Nanobody changes against a putative nickel-responsive regulator

A histidine on a helix, able both to hydrogen-bond and to offer a flat ring for packing, marks this site on the target, a putative nickel-responsive regulator. The binder is a 120-residue nanobody, numbered sequentially rather than by an antibody scheme. All structures and outcomes here are computed, and none has been checked by experiment.

Target sequence: MLKRFSISMDDRLLKKFDDFVKKRNYNSRSHAIRDLIRNAIIETEIKEGNKDIFGTITLVYDHEAKGISGKITHLQHGYLSEIRAAIHVHVDKKNCLETLIVHGKANIIKEIAERLEGIKGVKHVKFVMTKPEV

Starting binder: QVQLQESGGGLVQPGGSLRLSCAASGLTISDYMKSWYRQAPGKERELVATTRPEDDKAQYADSVKGRFTISRDNAKNTVSLQMNSLKPEDTAVYYCNLFSFERKDTEDYWGQGTQVTVSS

Co-folded model of the target and the binder:
């Protein structure tokens, strides 16, 4: 159910905001404000680390690096409750692309990504966090 | 020099209990992922329990859930495994493991193992 509230705003700021709404292809002022608020809340929750979030962790690694598969598996044993799915693909003879679907507290998801990035032979790690109810 | 000393293994009847202990020297366990693995004769080594440094949340193999509890004592620098309601299939050599992740080095330390035998 939508709730309504009102905002007072200086004319010059409102003009700049309306230009922003246009440039970003928002359907309305309300659409833009909701999106800005959503992004700010998500950023705060990632920074605080105590909120439950969904996301992906995507990594590229040298599958032939000494012990790398065992190290990745070892790490994942500590985070089984957060790692919901894993997909990996051989990109070429040496490189694997792997994506982990994750759900858990933001600080724990961040730790998983950072620990993966710290494993010798892991070349690149990206993670994306989001929430279903925003 | 890092050393892991396991203790507490032995012979026990089905339904009995044992508490395994792993004392670490040469490092501080608080920053490590702390695990117990086991290996029965002719089988591959398998994870039994693990606990992570961020929040001490534990993960267990399905075969031991509800019966085993992993814990740590940072002041004594020890990791423990409380094993209750032991079954003959729990017979194995149990290994303490400390694991850490670094981009240049991964630290992976194993104890010598302690035998647990469950038989009537």
């Amino acid at each position: 159910m939508l709730k309504r509230f009102s905002i007072s705003m200086d004319d010059r700021l409102l003009k700049k905001f309306d230009d922003f709404v246009k440039k970003r292809n928002y359907n309305s002022r309300s659409h833009a404000i909701r999106d800005l608020i959503r992004n700010a809340i998500i950023e705060t929750e990632i920074k605080e680390g105590n909120k439950d979030i969904f996301g992906t962790i995507t990594l590229v690694y040298d599958h032939e690096a000494k012990g790398i598969s065992g190290k990745i598996t070892h790490l994942q044993h500590g985070y089984l409750s957060e790692i919901r799915a894993a997909i990996h693909v051989h990109v070429d003879k040496k490189n694997c692309l792997e994506t982990l679907i994750v759900h858990g507290k933001a600080n724990i998801i961040k730790e998983i990504a950072e620990r993966l990035e710290g494993i010798k032979g892991v070349k690149h790690v990206k993670f994306v966090m989001t929430k279903p109810e925003v | 020099q890092v050393q892991l000393q396991e203790s507490g293994g032995g012979l026990v009847q089905p339904g009995g209990s044992l508490r395994l202990s792993c004392a670490a020297s040469g490092l501080t366990i608080s920053d490590y992922m702390k695990s117990w693995y086991r290996q029965a004769p002719g089988k591959e080594r398998e994870l039994v329990a693990t606990t992570r440094p961020e929040d001490d949340k534990a993960q267990y193999a399905d075969s031991v859930k509800g019966r085993f509890t992993i814990s740590r004592d940072n002041a004594k620098n020890t990791v423990s495994l409380q094993m209750n309601s032991l079954k003959p299939e729990d017979t194995a050599v149990y290994y303490c493991n400390l694991f850490s992740f670094e981009r240049k080095d991964t630290e992976d330390y194993w104890g010598q193992g302690t035998q647990v035998t469950v038989s009537s």

Every change is made in the binder. Each candidate is compared with the parent sequence, meaning the best design up to that point.

Candidate 1. The change p.Glu102Gly removes a CDR3 side chain that only grazes target Gly118. The mutant is classified as affinity-neutral in prediction and is not kept. Glycine stays just as marginal, while binder Phe99 gains contact with target Leu75. The glutamate probably contributes little.

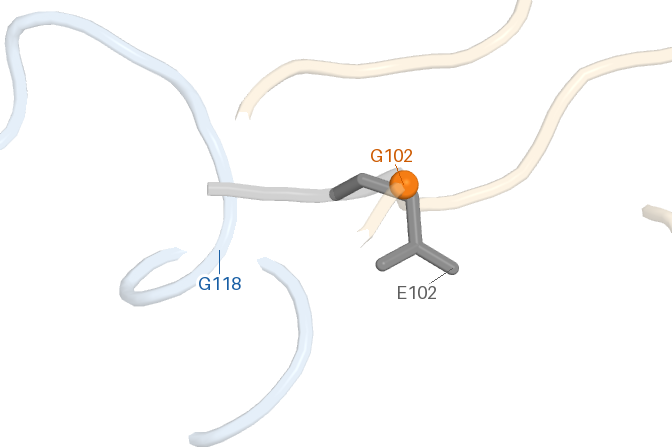
The change p.Glu102Gly near target Gly118, with the old side chain gray, the new one orange and target residues blue. Dashes in these pictures mark polar contacts in a single prediction; the text follows the consensus of the predictions, so the two can differ.

Candidate 2. In CDR2, p.Glu54Phe replaces a glutamate that lies against target Tyr79, Ile108 and Glu111, hydrogen-bonds to Tyr79 and forms a salt bridge with Arg115, though it shares Glu111's charge. The predicted direction of binding is downward, and the parent sequence stands. The model cannot place this binder reliably. A bulky ring with no polar group may fit poorly between charged neighbors.

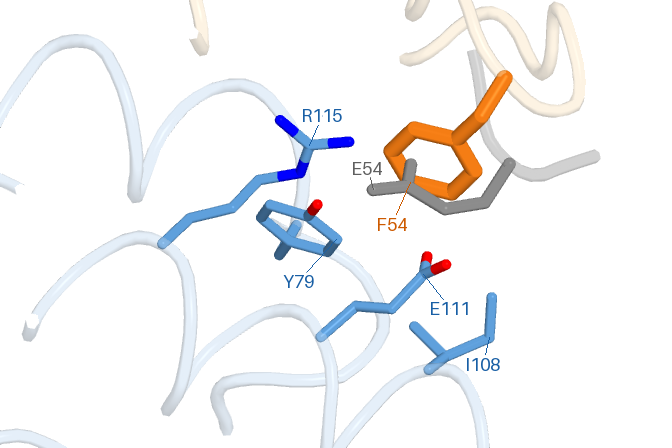
The change p.Glu54Phe with target Tyr79, Ile108, Glu111 and Arg115.

Candidate 3. The pair p.Glu54Asp + p.Lys104Arg shortens the same glutamate and alters a CDR3 lysine that skims target Gly118 and Lys120. Placed in the parent sequence, it shifts predicted binding unfavorably and is dropped. No dependable complex emerges. Aspartate may keep the repulsion from target Glu111 while reaching Arg115 less well, but either change could be responsible.

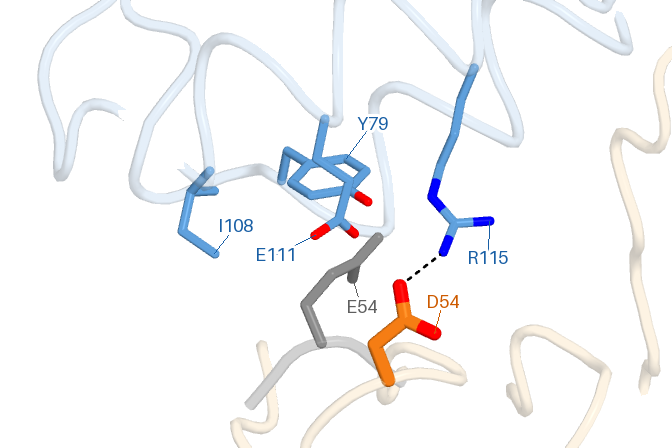
The change p.Glu54Asp with target Tyr79, Ile108, Glu111 and Arg115.

Candidate 4. The change p.Phe101Leu shrinks a CDR3 residue resting against target Leu75, Arg115 and Ile119. Bearing it, the binder is expected to bind with about the same strength, so Phe101 stays. Leucine keeps Leu75 and Arg115 but loses Ile119. Binder Phe99 trades target Lys71 for Leu75, and binder Tyr37 stops packing against target His74. An aromatic ring seems optional at 101.

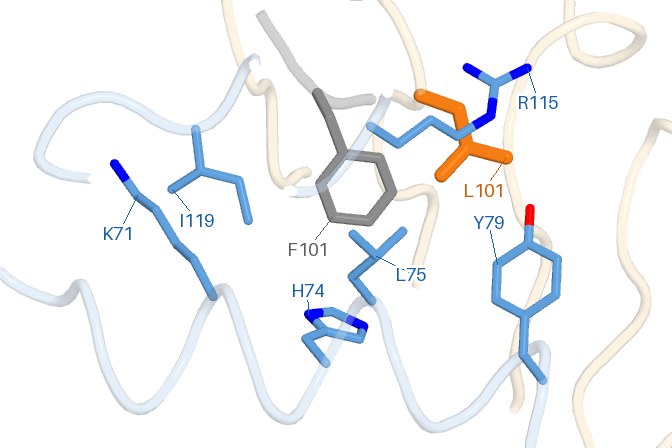
The change p.Phe101Leu among target Lys71, His74, Leu75, Tyr79, Arg115 and Ile119.

Candidate 5. Nearby in CDR3, p.Phe99Leu replaces a ring that contacts target Lys71 and His74. The mutant is predicted to be affinity-enhancing and becomes the parent sequence. Leucine nestles against target His74 and Leu75, the backbone of binder Thr106 hydrogen-bonds to target Lys71, and binder Tyr37 packs against target His77. Binder Tyr37 and Asn97 lose their hydrogen bonds to His74, and Phe101 loses target Ile119. The smaller, branched side chain may let the loop settle better against the helix.

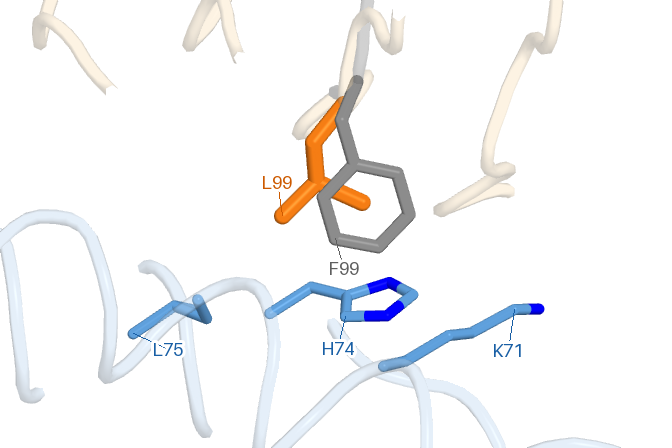
The change p.Phe99Leu with target Lys71, His74 and Leu75.

Candidate 6. The change p.Asp55Leu makes a CDR2 position hydrophobic where aspartate only brushes target Ile108. Predicted binding moves sharply downward, and Asp55 is retained. The binder's placement becomes uncertain. So faint a contact does not explain the loss, though aspartate may help shape the CDR2 turn.

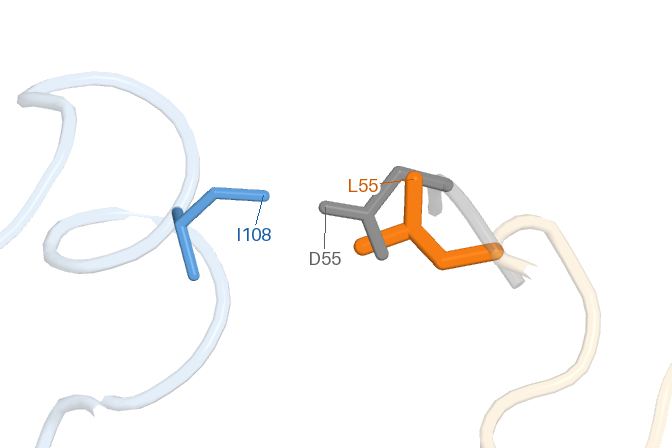
The change p.Asp55Leu near target Ile108.

Candidate 7. The pair p.Arg52Pro + p.Arg103Gln replaces two arginines. Arg52, in CDR2, hydrogen-bonds to the backbone of target Gly78, lies along Tyr79 and Ile108, and forms a salt bridge with Glu82. Arg103, in CDR3, hardly reaches target Glu117 and Gly118. Together the changes shift computed binding very unfavorably and are discarded. No trustworthy arrangement is found. Proline is the likelier cause, since it cannot supply arginine's polar contacts and restricts the backbone, but it is not tested alone.

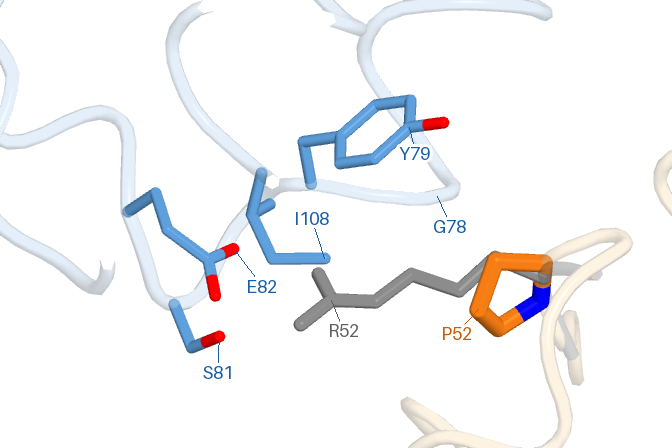
The change p.Arg52Pro, with the variant laid onto the earlier design's pose, beside target Gly78, Tyr79, Ser81, Glu82 and Ile108.

Candidate 8. The change p.Glu107Gln neutralizes a CDR3 residue in slight contact with target Lys71. With it, the binder's predicted strength is essentially unchanged, and the parent sequence stands. Glutamine makes no lasting contact with the target, suggesting that the glutamate gains little from the nearby lysine.

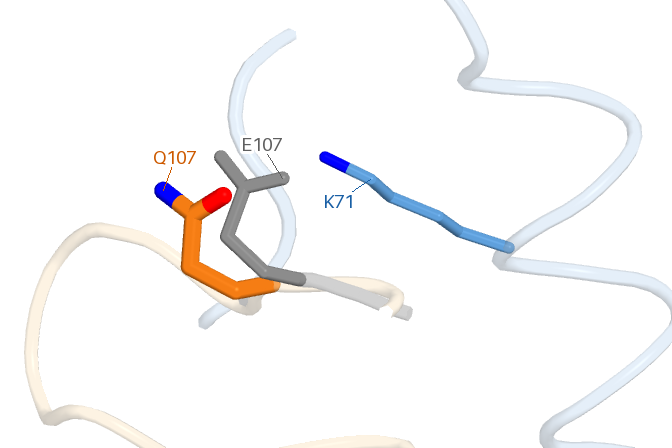
The change p.Glu107Gln near target Lys71.

Candidate 9. The change p.Phe101Leu returns, now alongside Leu99, where the ring contacts target Leu75 and Arg115. The prediction classifies the mutant as affinity-neutral, and it is not kept. Leucine loses Leu75 but stays against Arg115 and hydrogen-bonds to it through its backbone. Binder Arg103 gains packing and a salt bridge with target Glu114, and binder Asp108 meets target Lys71. These gains may offset the lost packing.

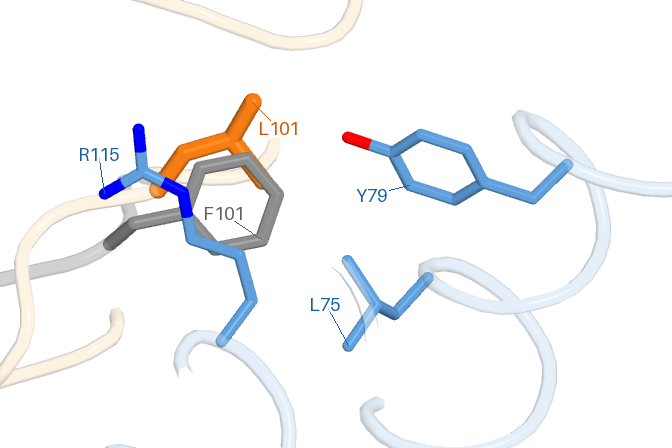
The change p.Phe101Leu with target Leu75, Tyr79 and Arg115.

Candidate 10. The pair p.Thr106Val + p.Asp108Glu falls in CDR3. Thr106 hydrogen-bonds through its backbone to target Lys71, bonds to the backbone of Gly118 and touches Ile119, while Asp108 hydrogen-bonds to target His74. The predicted direction is upward, and both changes are carried forward. Valine keeps the Lys71 bond, pairs backbone to backbone with Gly118, and packs against Gly118 and Ile119. Glutamate keeps the His74 bond and adds packing against Lys71 and His74. Binder Arg103 also forms a salt bridge with target Glu114. A nonpolar surface at 106 and longer reach at 108 could each help.

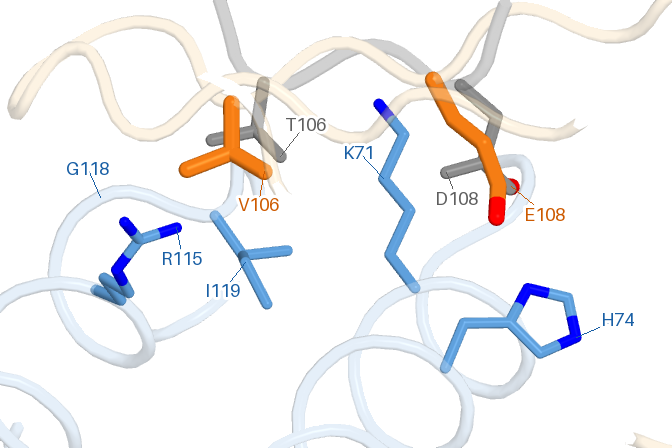
The changes p.Thr106Val + p.Asp108Glu with target Lys71, His74, Arg115, Gly118 and Ile119.

Candidate 11. The pair p.Glu54Ser + p.Lys104Gly replaces the glutamate among target Tyr79, Ile108, Glu111 and Arg115, and the lysine grazing target Gly118. It shifts modelled binding favorably, giving a new parent sequence. Serine gives up the glutamate's contacts and hydrogen-bonds to Glu111, while glycine remains peripheral. Binder Lys57 gains a salt bridge with target Glu82, and binder Gln59 reaches target Leu80 and the Ser81 backbone. Binder Arg103 loses target Glu114, and binder Glu108 loses target Lys71. Unlike phenylalanine or aspartate, serine is both small and uncharged, which may suit the space beside Glu111, but glycine could share the credit.

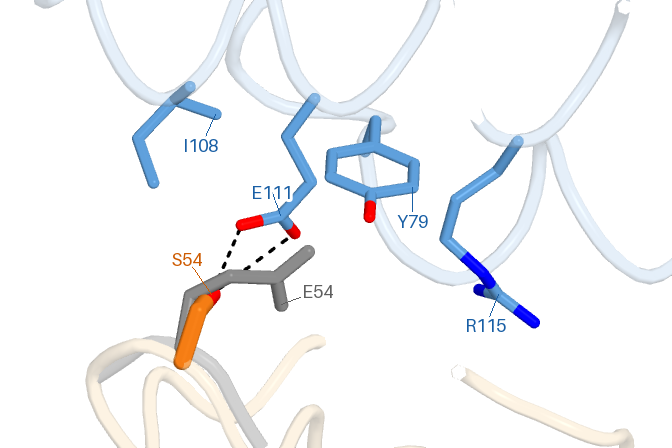
The change p.Glu54Ser with target Tyr79, Ile108, Glu111 and Arg115.

Candidate 12. In CDR3, p.Ser100Gln + p.Val106Thr enlarges a serine whose backbone hydrogen-bonds to target Arg115, and reverts the valine contacting target Lys71, Gly118 and Ile119. The resulting binder is expected to bind far less strongly and is set aside. Its docking is unreliable. Earlier parents accommodate Thr106, so crowding by glutamine is plausible, though the effects are not separated.

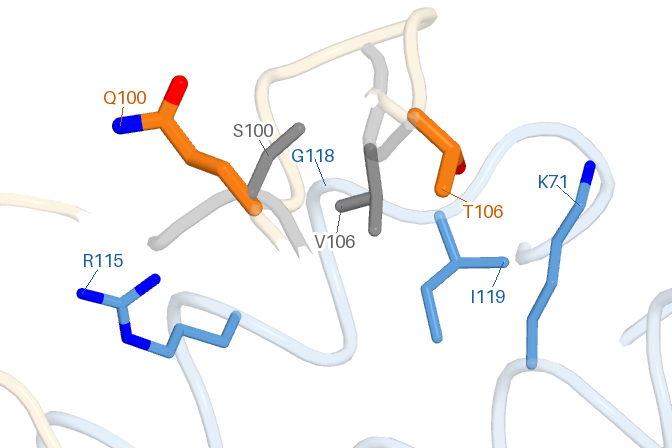
The changes p.Ser100Gln + p.Val106Thr with target Lys71, Arg115, Gly118 and Ile119.

Candidate 13. The change p.Asp105Thr replaces a CDR3 aspartate that lies against target Lys120 and forms a salt bridge with it. The mutant is predicted to be strongly affinity-reducing, so Asp105 stays. The model finds no convincing complex. Neutral threonine cannot form the salt bridge, which probably secures this part of the loop.

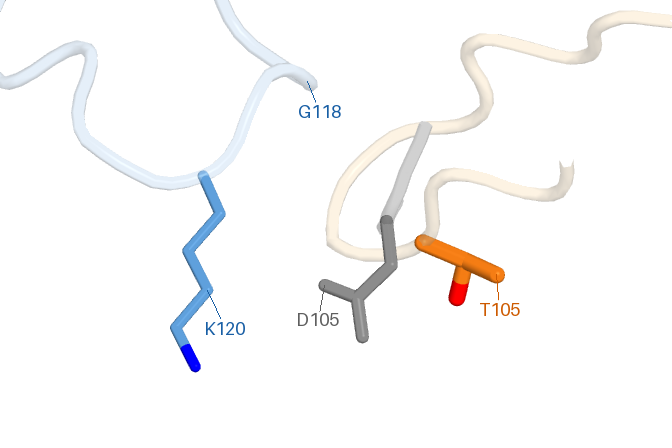
The change p.Asp105Thr with target Gly118 and Lys120.

Candidate 14. The pair p.Met33Glu + p.Glu108Leu alters the CDR1 methionine covering target Leu75 and Gly78, and the glutamate that touches and hydrogen-bonds to target His74. Computed binding heads steeply downward, and neither change is kept. The binder has no well-defined position. Putting charge on a nonpolar patch and removing the histidine's partner could each be costly.

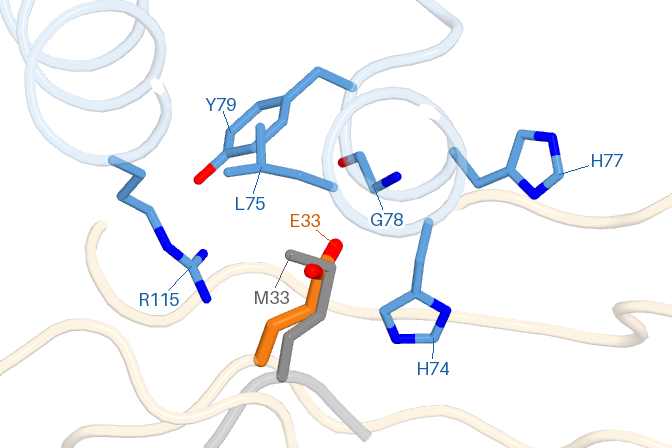
The change p.Met33Glu among target His74, Leu75, His77, Gly78, Tyr79 and Arg115.

Candidate 15. The change p.Glu108Asp shortens that partner of target His74 while preserving its charge. In the parent sequence it shifts predicted binding very unfavorably, so glutamate remains. Aspartate scarcely reaches His74, which bonds to binder Tyr37 and Asn97 instead. Binder Phe101 loses its backbone bond to target Arg115, and Val106 loses its bond to target Lys71 and its packing against Gly118. Although aspartate reaches His74 in an earlier parent, the present loop seems to need the extra methylene, which supports a role for glutamate in candidate 10.

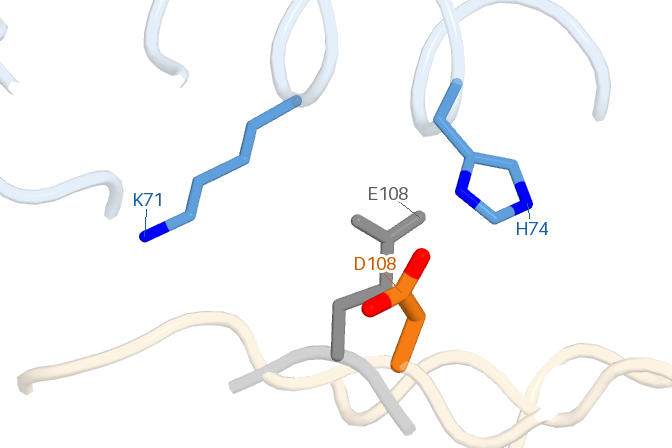
The change p.Glu108Asp with target Lys71 and His74.

Candidate 16. In CDR1, p.Ile29Thr replaces a residue with no persistent target contact. Bearing it, the binder is predicted to bind more strongly and becomes the parent sequence. Threonine also stays clear of the target, but binder Asp31 gains a salt bridge with target Arg115, and binder Glu108 regains target Lys71. Binder Phe101 loses its backbone bond to Arg115. The effect appears indirect, perhaps through a repositioned CDR1.

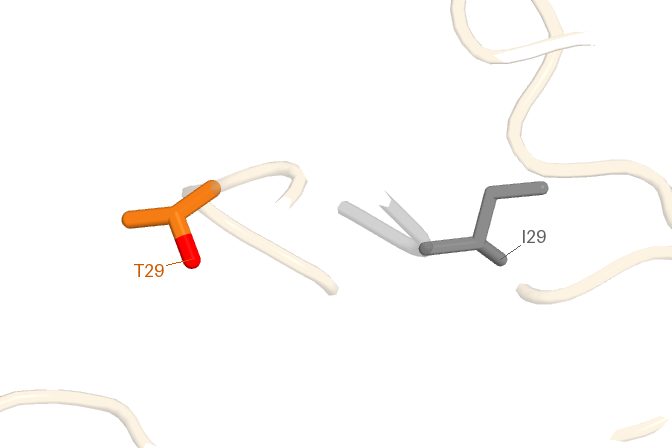
The change p.Ile29Thr, with the old binder laid onto the new pose and no target residue close enough to draw.

Candidate 17. The change p.Gly104Gln adds a side chain where CDR3 just skirts target Gly118. The prediction classes the mutant as affinity-reducing, and Gly104 is retained. Glutamine is equally peripheral, and binder Asp31 loses its salt bridge with target Arg115. Local contacts do not explain this. The loop may prefer glycine's backbone freedom, consistent with candidates 3 and 11.

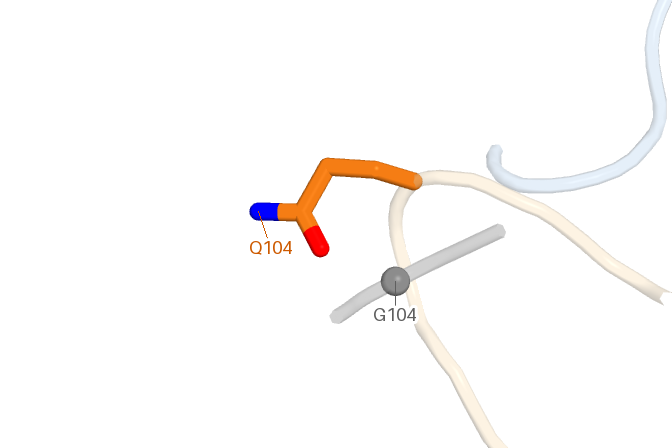
The change p.Gly104Gln, with no target residue close enough to draw.

The best design overall is candidate 16, carrying p.Ile29Thr + p.Glu54Ser + p.Phe99Leu + p.Lys104Gly + p.Thr106Val + p.Asp108Glu. It is predicted to bind far better than the starting binder, with a confidently modelled interface.

Final binder: QVQLQESGGGLVQPGGSLRLSCAASGLTTSDYMKSWYRQAPGKERELVATTRPSDDKAQYADSVKGRFTISRDNAKNTVSLQMNSLKPEDTAVYYCNLLSFERGDVEEYWGQGTQVTVSS

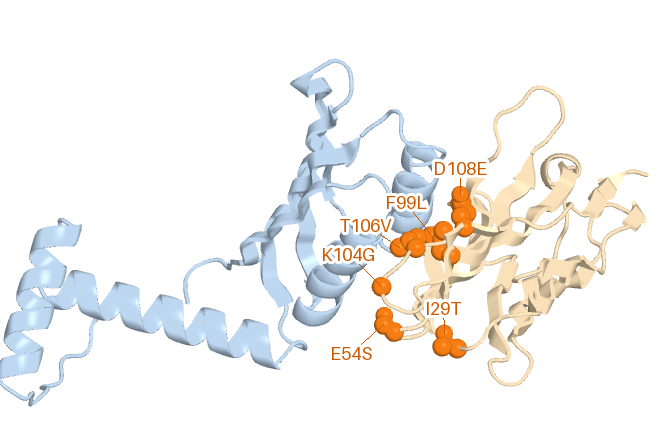
The whole final complex, with the target pale blue, the binder pale orange and side chains that differ from the start as orange spheres.

The predictions favor nonpolar cover for the target helix bearing His74, Leu75, His77 and Gly78. Binder Met33 and Leu99 supply it, helped by framework Tyr37, Leu47 and Trp110. Leucine outperforms phenylalanine at 99, while either serves at 101. Target His74 favors a partner with glutamate's reach at binder position 108, and target Gly118 and Ile119 suit the backbone and nonpolar side chain of binder Val106.

Around this core, the predictions favor complementary polar groups: binder Arg52 with target Glu82 and the Gly78 backbone, binder Lys57 and Gln59 with target Ser81, and a small neutral serine at 54 facing target Glu111. Acidic binder residues at 31 and 105 suit target Arg115 and Lys120. Binder Thr29 and Gly104 appear to help indirectly, while the charges at 102 and 107 seem dispensable.

The single changes to avoid in these models are phenylalanine at 54, leucine at 55, glutamine at 104, threonine at 105 and aspartate at 108. Glutamate at 33, proline at 52, aspartate at 54, glutamine at 100 and leucine at 108 are also suspect, though each is seen only in a pair.